# Swapping residues in a minibinder against a bacterial methyltransferase domain

The target is the DNA binding domain protein of a bacterial 6-O-methylguanine DNA methyltransferase.

Target sequence: MTFFEQVYALVARIPEGRVATYGQLAAMLGRPRGARTVGFAMRRCPEALPWQRVVRADGRIAGGQADLRRAVLAREGVPFLPDGRVDVGACRWTG

Starting binder, a 65-residue minibinder: DKEENLLYAVRFFRYLRRLRRLGRLSDADMERYLRMMREQAEEQGDEELLRVVEDFVREFRREVQ

The predicted pose of the binder on its target:
């Protein structure tokens, strides 16, 4: 099973209302410094998987469709800080 | 990055369409999300994204009728 396939298997398990960080997924797969490689995997993430639930450790949502990404996560029950960042501490998936 | 913005718009449309077909997203919510995509494309002056979003809107409206 390739590292990318292992990332996707974890992403499929993230529950609605929870998030995981890139570094968290990397560490869970035995690569604690592999957050960048997880990022590459997420660019190719199958569309059926809840790819929106993988976020930055600081909770920032930047780049493409940021407002929509926040709205979708909010609909799933993900809490946000007043400045628009995901409140990762309140909703991080514990695996 | 315009390529990633387009990628995310397509992914979200397909995700939202799946939710709607499963009865987990109302027509009103779908309209709201499509409007958000259109407004973002207009604010950014991204003509390619705007055309793609208009295609999403046409597809959605055909399904509602």
């Amino acid at each position: 099973m390739t590292f990318f396939e292992q990332v996707y298997a974890l992403v499929a398990r993230i529950p609605e209302g929870r998030v995981a960080t890139y570094g968290q997924l990397a560490a869970m797969l035995g690569r604690p410094r592999g957050a960048r490689t997880v990022g590459f995997a997420m660019r190719r993430c199958p569309e059926a998987l809840p790819w929106q639930r993988v976020v930055r450790a600081d909770g920032r949502i930047a780049g493409g469709q940021a407002d929509l990404r926040r709205a979708v996560l909010a609909r799933e029950g993900v809490p946000f800080l007043p400045d628009g960042r995901v409140d990762v501490g309140a909703c991080r998936w514990t695996g | 990055d315009k390529e990633e913005n387009l990628l995310y718009a397509v992914r979200f449309f397909r995700y939202l369409r799946r939710l709607r077909r499963l009865g987990r997203l109302s027509d009103a919510d779908m309209e709201r999300y499509l409007r958000m995509m259109r407004e973002q494309a207009e604010e950014q002056g991204d003509e390619e994204l705007l055309r793609v979003v208009e295609d999403f809107v046409r597809e959605f409206r055909r399904e509602v009728q």

Nothing here was tested in the lab: the structures, and every effect on binding, are a model's predictions.

## Step 1: phenylalanine in place of Leu16, proline in place of Ser26

With phenylalanine in place of Leu16 and proline in place of Ser26, the modelled interaction got much stronger, and this pair became the baseline. Leu16, on the binder's first helix, had only grazed the target's Val72. Phe16 packed against both Leu68 and Val72. Ser26, in the loop after that helix, had no steady contact, and Pro26 made just a light one with the target's Arg75. The larger, aromatic Phe16 probably helped by covering more of this greasy patch, but the swaps came together, so neither can claim the gain.

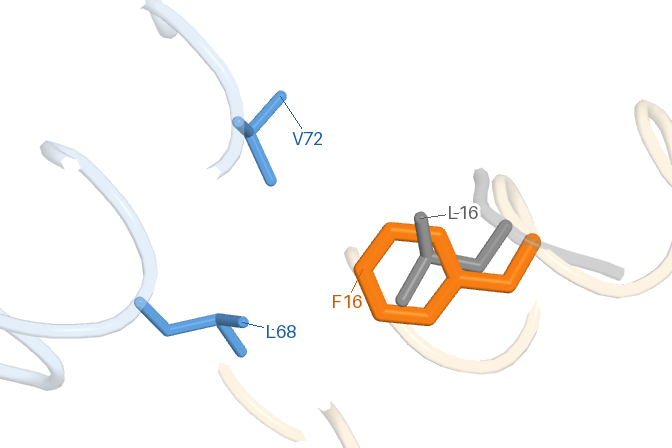
Phenylalanine in place of the binder's Leu16, near the target's Leu68 and Val72, with the old side chain in gray, the new one in orange and the target in blue. Dashes in these pictures mark polar contacts in a single prediction; only those that persist from model to model count as bonds in the text.

## Step 2: serine in place of Tyr15, tyrosine in place of Pro26

Serine in place of Tyr15 and tyrosine in place of Pro26 made the modelled interaction much weaker, so the baseline stayed put. Tyr15, on the first helix, had lightly touched the target's Gln52, Val72 and Glu76, while Pro26 had brushed Arg75. After the swaps the model could no longer place the binder with confidence, so there are no new contacts to read. Serine is small and has no ring, which may have mattered, though the change at 26 could have contributed too.

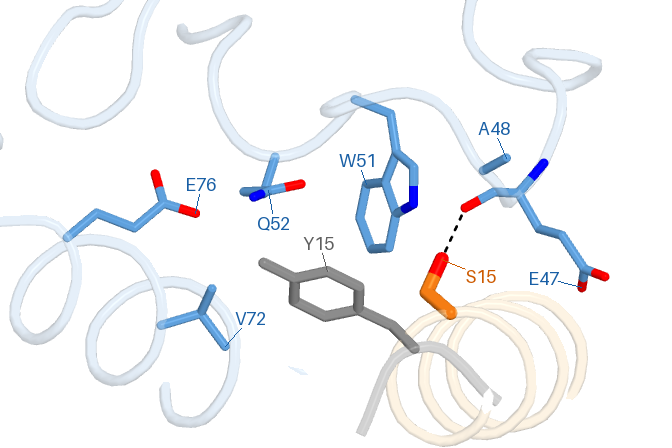
Serine in place of the binder's Tyr15, with the target's Glu47, Ala48, Trp51, Gln52, Val72 and Glu76.

## Step 3: phenylalanine in place of Leu25, glutamate in place of Asp29

Phenylalanine in place of Leu25 and glutamate in place of Asp29 left the modelled interaction weaker, and the baseline was kept. Loop residue 25 packed on the target's Arg75 before and after. Asp29, on the second helix, had formed a salt bridge with that same arginine, and Glu29 had no steady contact. Glutamate carries the same charge on a longer side chain, so length may matter here. Phe16 also lost its packing on Leu68, and the pair can't be untangled.

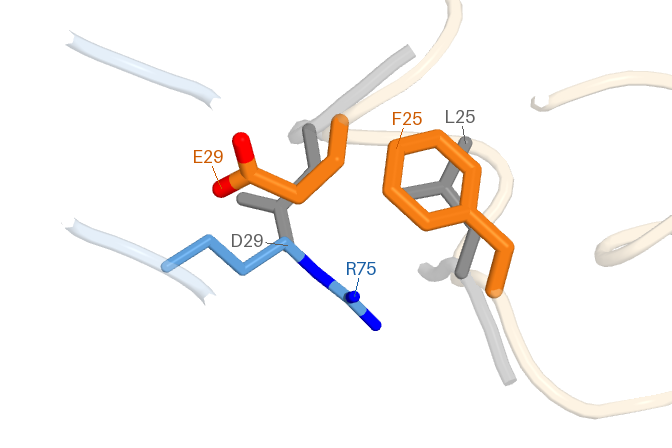
Phenylalanine in place of Leu25 and glutamate in place of Asp29 on the binder, with the target's Arg75.

## Step 4: tyrosine in place of Asn5

Tyrosine in place of Asn5 made the modelled interaction much weaker, and the baseline didn't change. Asn5 sits near the start of the first helix, where its side chain had hydrogen-bonded to the backbone of the target's Gln65 and its own backbone had bonded to Gln65 as well. Tyr5 lost both and packed on Gly63 and Gly64 instead. A likely reason is that a bulky ring was a poor replacement for a compact polar group.

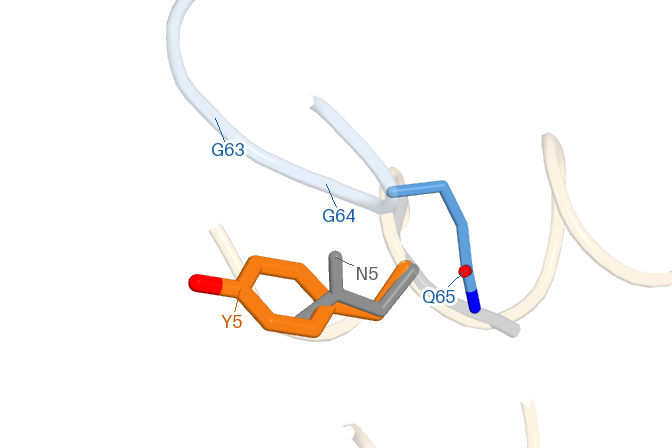
Tyrosine in place of the binder's Asn5, with the target's Gly63, Gly64 and Gln65.

## Step 5: leucine in place of Phe16, phenylalanine in place of Pro26

Putting leucine back in place of Phe16, with phenylalanine in place of Pro26, made the modelled interaction much weaker, so the baseline held. Leu16 again only skimmed the target's Val72 and lost Leu68, while Phe26 had no steady contact. That fits the idea that residue 16 benefits from a large aromatic side chain, but position 26 changed at the same time, so the evidence is still shared.

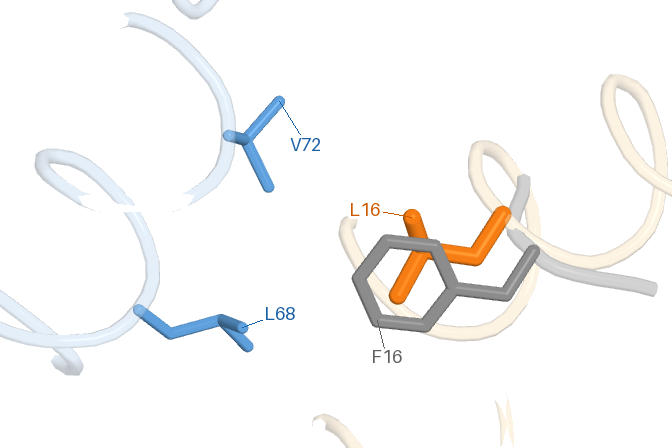
Leucine in place of the binder's Phe16, with the target's Leu68 and Val72.

## Step 6: alanine in place of Tyr8

With alanine in place of Tyr8, the modelled interaction got stronger, and Ala8 joined the baseline. Tyr8, on the first helix, had packed on the target's Trp51, Gly64, Gln65 and Arg69. Ala8 kept all of these except Arg69. Nearby, the binder's Ala9 and Phe12 now packed on Gln65, although Glu4 lost its contacts with Gly64. One possible reading is that a small residue let its neighbours settle better on the surface.

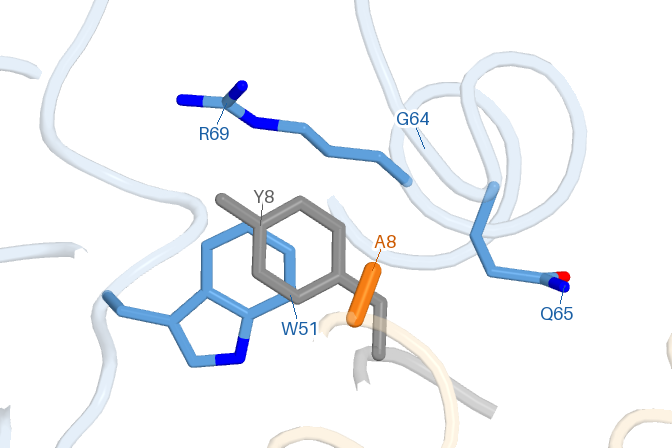
Alanine in place of the binder's Tyr8, with the target's Trp51, Gly64, Gln65 and Arg69.

## Step 7: aspartate in place of Asn5, methionine in place of Gln40

Aspartate in place of Asn5 and methionine in place of Gln40 made the modelled interaction weaker, and the baseline stayed. Asp5 kept the side-chain hydrogen bond to the backbone of the target's Gln65. Gln40, on the second helix, had hydrogen-bonded to Gln65, whereas Met40 only grazed it. Methionine can't replace that polar contact, which may explain the drop, but the added charge at position 5 can't be ruled out.

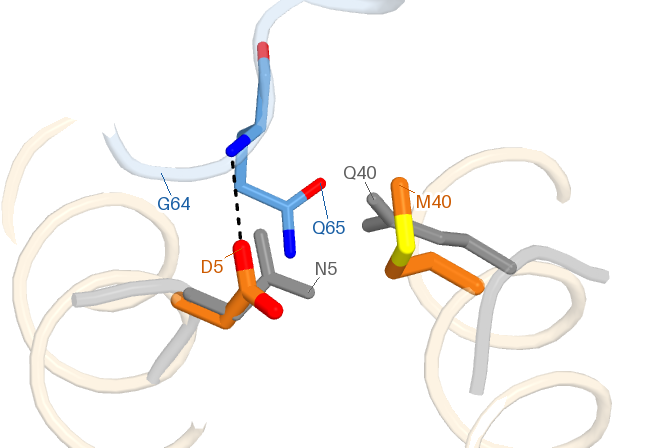
Aspartate in place of Asn5 and methionine in place of Gln40 on the binder, with the target's Gly64 and Gln65.

## Step 8: alanine in place of Met36

Alanine in place of Met36 made the modelled interaction much weaker, so the baseline was unchanged. Met36, on the second helix, had packed on the target's Asp67, Leu68 and Ala71, and Ala36 had no steady contact with any of them. Tyr15 also lost its packing on Leu49 and Pro50. Alanine was probably too short to fill the space that methionine had filled.

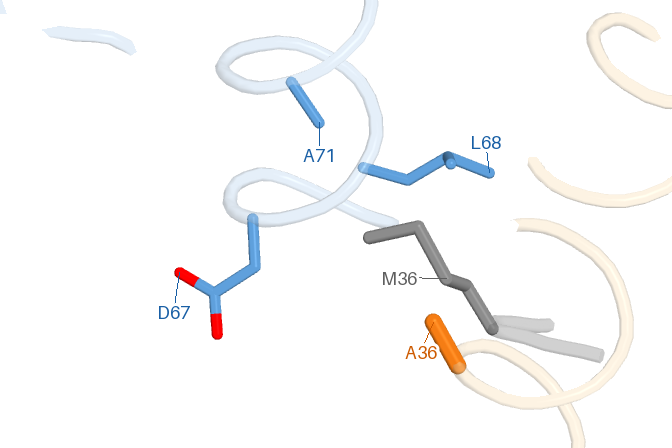
Alanine in place of the binder's Met36, with the target's Asp67, Leu68 and Ala71.

## Step 9: arginine in place of Ala8

Arginine in place of Ala8 made the modelled interaction much weaker, and the baseline kept its alanine. On paper Arg8 had more to offer: it still packed on the target's Trp51, Gly64 and Gln65, and it added hydrogen bonds to the backbone of Ala62 and Gly64. It also put a positive charge close to the target's Arg69, and that repulsion may have outweighed the new bonds.

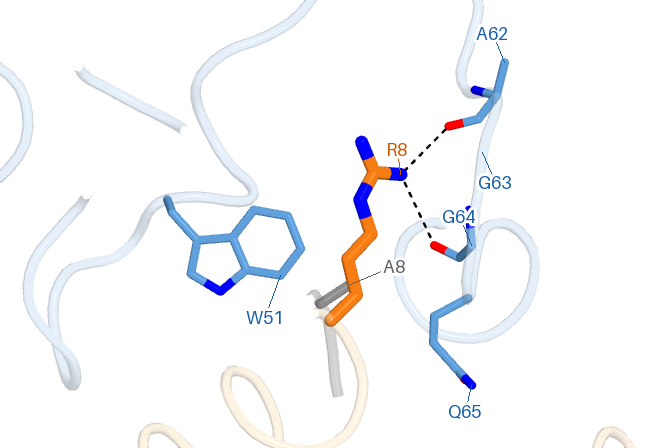
Arginine in place of the binder's Ala8, with the target's Trp51, Ala62, Gly63, Gly64 and Gln65.

## Step 10: glycine in place of Arg11, glutamine in place of Asp29

Glycine in place of Arg11 and glutamine in place of Asp29 left the modelled interaction about where it was, so the baseline wasn't replaced. Arg11, on the first helix, had packed on the target's Trp51, and Gly11 had no steady contact. Gln29 still packed on Arg75 but, being uncharged, lost the salt bridge. The contacts don't show why these losses cost so little.

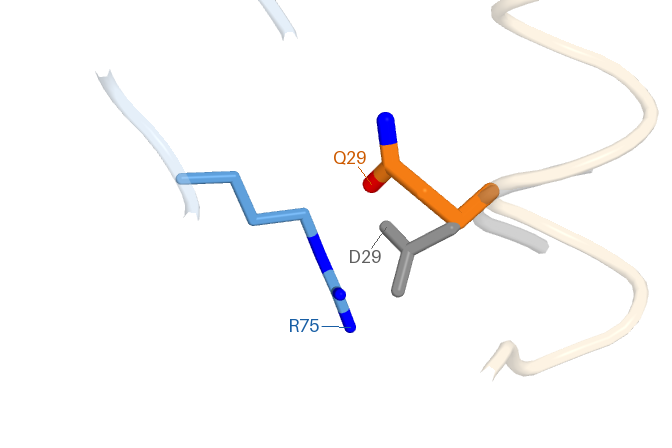
Glutamine in place of the binder's Asp29, with the target's Arg75.

## Step 11: arginine in place of Leu49

Arginine in place of Leu49 made the modelled interaction much weaker, and the baseline remained. Leu49, on the third helix, had barely met the target's Gln65. Arg49 hydrogen-bonded to the backbone of Gly64, but Asn5 shifted its own bond from the backbone of Gln65 to that of Gly64, and Ala8 lost its packing on both residues. The new bond seems to have come at the expense of contacts already there.

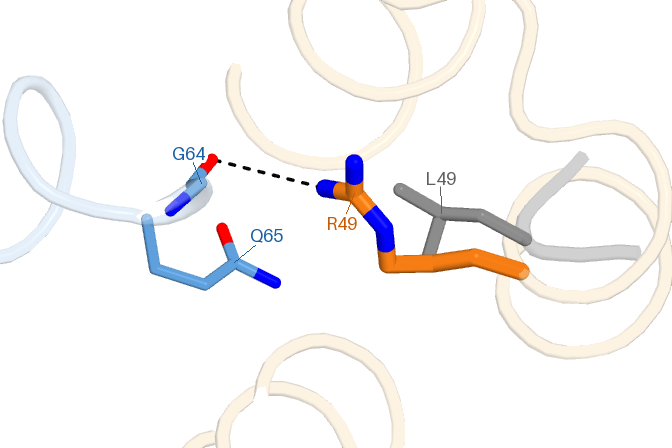
Arginine in place of the binder's Leu49, with the target's Gly64 and Gln65.

## Step 12: valine in place of Tyr15

Valine in place of Tyr15 made the modelled interaction much weaker, so the baseline stood. By now Tyr15 packed on the target's Ala48, Leu49, Pro50 and Gln52 and hydrogen-bonded to Arg53. With Val15 the model found no placement it trusted. Valine has neither the ring nor the hydroxyl, and this time no other swap shares the blame.

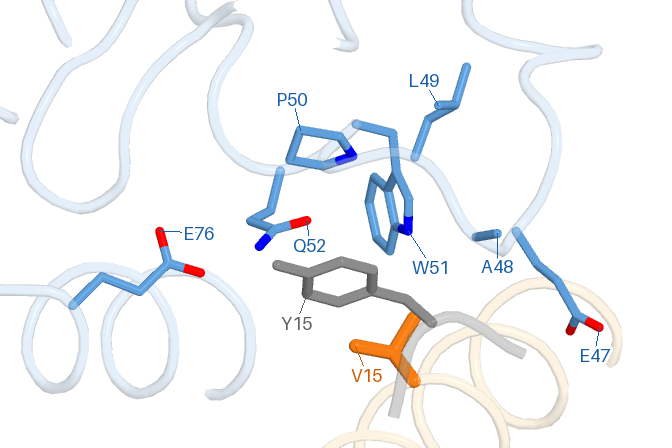
Valine in place of the binder's Tyr15, with the target's Glu47, Ala48, Leu49, Pro50, Trp51, Gln52 and Glu76.

## Step 13: arginine in place of Tyr15

Arginine in place of Tyr15 also made the modelled interaction much weaker, leaving the baseline as it was. Arg15 was long and polar enough to hydrogen-bond to Gln52 and to the backbone of Glu47 and Leu49 on the target. What it gave up was tyrosine's packing and its bond to Arg53. Hydrogen bonds alone apparently didn't make up for the missing ring.

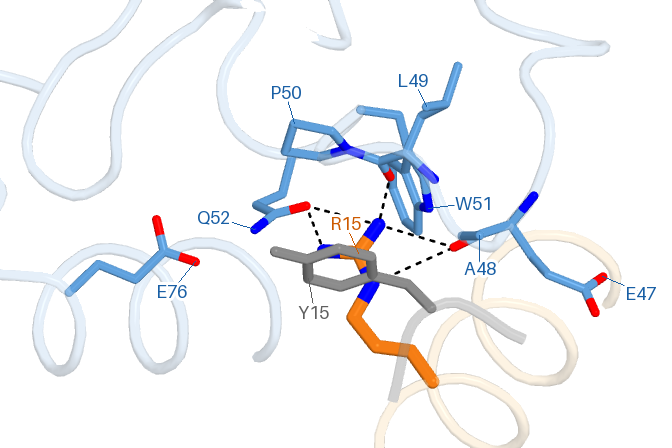
Arginine in place of the binder's Tyr15, with the target's Glu47, Ala48, Leu49, Pro50, Trp51, Gln52 and Glu76.

## Step 14: leucine in place of Phe12

Leucine in place of Phe12 made the modelled interaction much weaker, and the baseline kept phenylalanine. Phe12, on the first helix, had packed on the target's Trp51, Gln52, Gln65, Leu68, Arg69 and Val72. Leu12 lost Gln52 and Val72. Leucine is just as greasy but smaller and not aromatic, so it probably covered less of this broad patch.

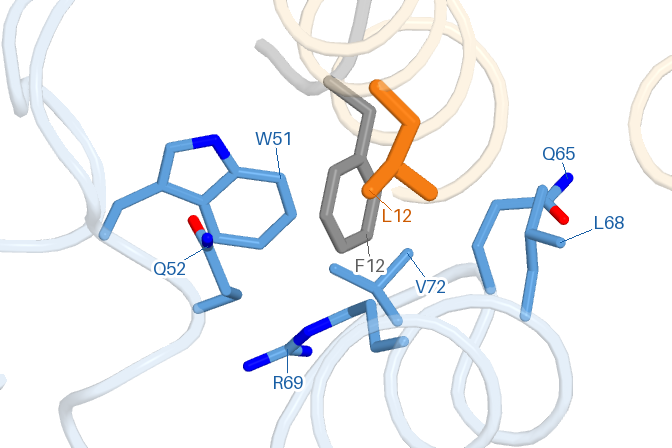
Leucine in place of the binder's Phe12, with the target's Trp51, Gln52, Gln65, Leu68, Arg69 and Val72.

## Step 15: arginine in place of Glu43

With arginine in place of Glu43, the modelled interaction got stronger, and Arg43 entered the baseline. Glu43, on the second helix, had no steady contact with the target. Arg43 formed a salt bridge with the target's Asp67. Swapping a negative charge for a positive one near an acidic residue is a plausible source of the gain.

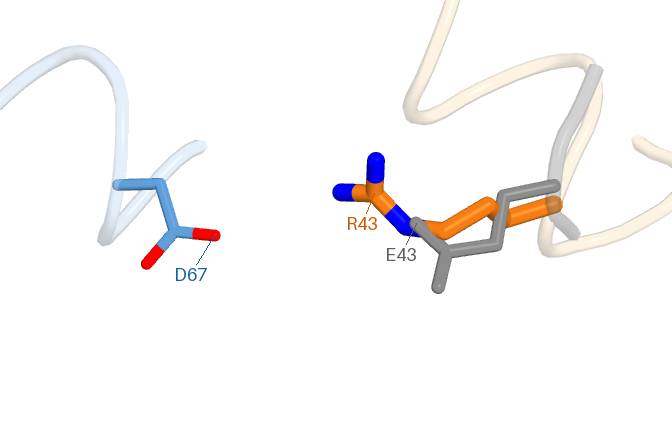
Arginine in place of the binder's Glu43, with the target's Asp67.

## Step 16: phenylalanine in place of Tyr15

Phenylalanine in place of Tyr15 made the modelled interaction much weaker, so the baseline kept its tyrosine. Phe15 still packed on the target's Gln52 but lost Leu49, Pro50 and the hydrogen bond to Arg53. The binder's Arg14 gained a salt bridge with Glu47, which evidently wasn't enough. Since the ring was retained, the missing hydroxyl is the likely problem.

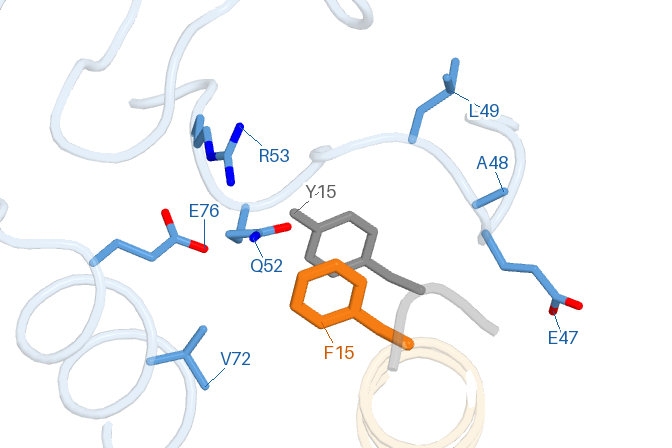
Phenylalanine in place of the binder's Tyr15, with the target's Glu47, Ala48, Leu49, Gln52, Arg53, Val72 and Glu76.

## Step 17: tyrosine in place of Phe12, glutamine in place of Met36

Tyrosine in place of Phe12 and glutamine in place of Met36 made the modelled interaction much weaker, and the baseline was retained. Both original residues had packed on the target's Leu68, among others. The model couldn't settle on a reliable placement for the new version. Both swaps added polarity to a greasy area, which may be why, but their effects can't be separated.

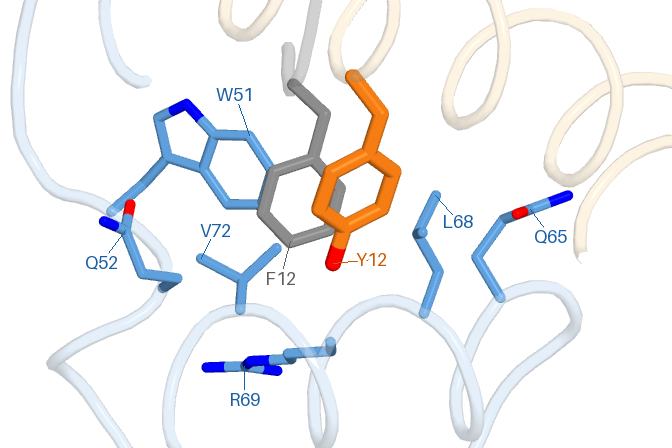
Tyrosine in place of the binder's Phe12, with the target's Trp51, Gln52, Gln65, Leu68, Arg69 and Val72.

## Step 18: methionine in place of Tyr33

Methionine in place of Tyr33 made the modelled interaction much weaker, and the baseline stayed the same. Tyr33, on the second helix, had packed on the target's Leu68 and Val72, and Met33 kept only Leu68. Arg11 picked up new contacts around Met42 and Cys45, without rescuing the result. Losing the aromatic ring is the likeliest cause.

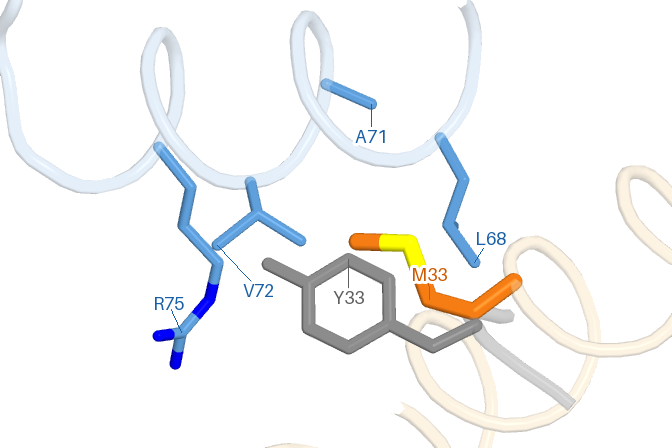
Methionine in place of the binder's Tyr33, with the target's Leu68, Ala71, Val72 and Arg75.

## Where the design ended up

The best design carried Ala8, Phe16, Pro26 and Arg43, and its modelled interaction was much stronger than the starting binder's.

Final binder: DKEENLLAAVRFFRYFRRLRRLGRLPDADMERYLRMMREQAERQGDEELLRVVEDFVREFRREVQ

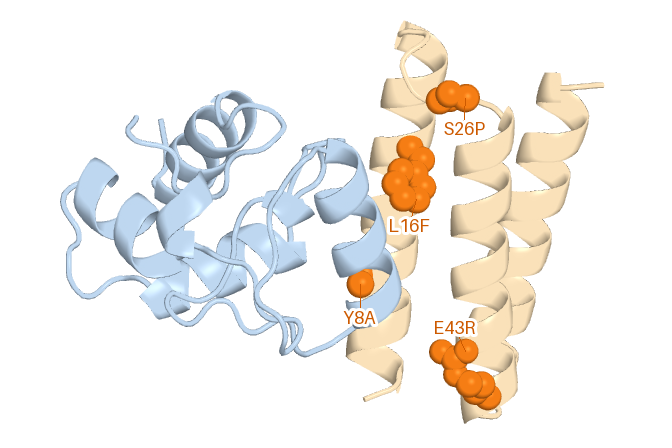
The whole final complex, with the target in pale blue, the binder in pale orange and the side chains that differ from the start as orange spheres.

## What this target wants from a binder

The predictions favor a greasy, largely aromatic core over the target's Leu68 and Val72. Phe12 and Tyr33 carry much of it, and their single swaps to leucine and methionine were both costly. Phe16 appears to belong there too, though it was only ever changed along with position 26. Met36 adds needed bulk beside Leu68 and Ala71, and alanine was too small.

Tyr15 looks like the most demanding position. Valine, arginine and phenylalanine each failed there on their own in the model, which suggests that it needs both the ring and the hydroxyl.

Around the target's Gly64 and Gln65, the predictions favor compact residues: alanine at position 8, and asparagine at position 5 rather than tyrosine. Gln40 probably helps as a polar partner for Gln65, but it was tested only in a pair. Leu49 is best left alone, even though arginine there can reach a new hydrogen bond.

Charge should match its surroundings. Arginine looks good at 43, facing Asp67, and bad at 8, close to Arg69. The Asp29 salt bridge with Arg75 is less clear-cut, since losing it went with a weaker prediction in one pair and almost no change in another. Above all, the model gives little credit for a new hydrogen bond that costs established packing.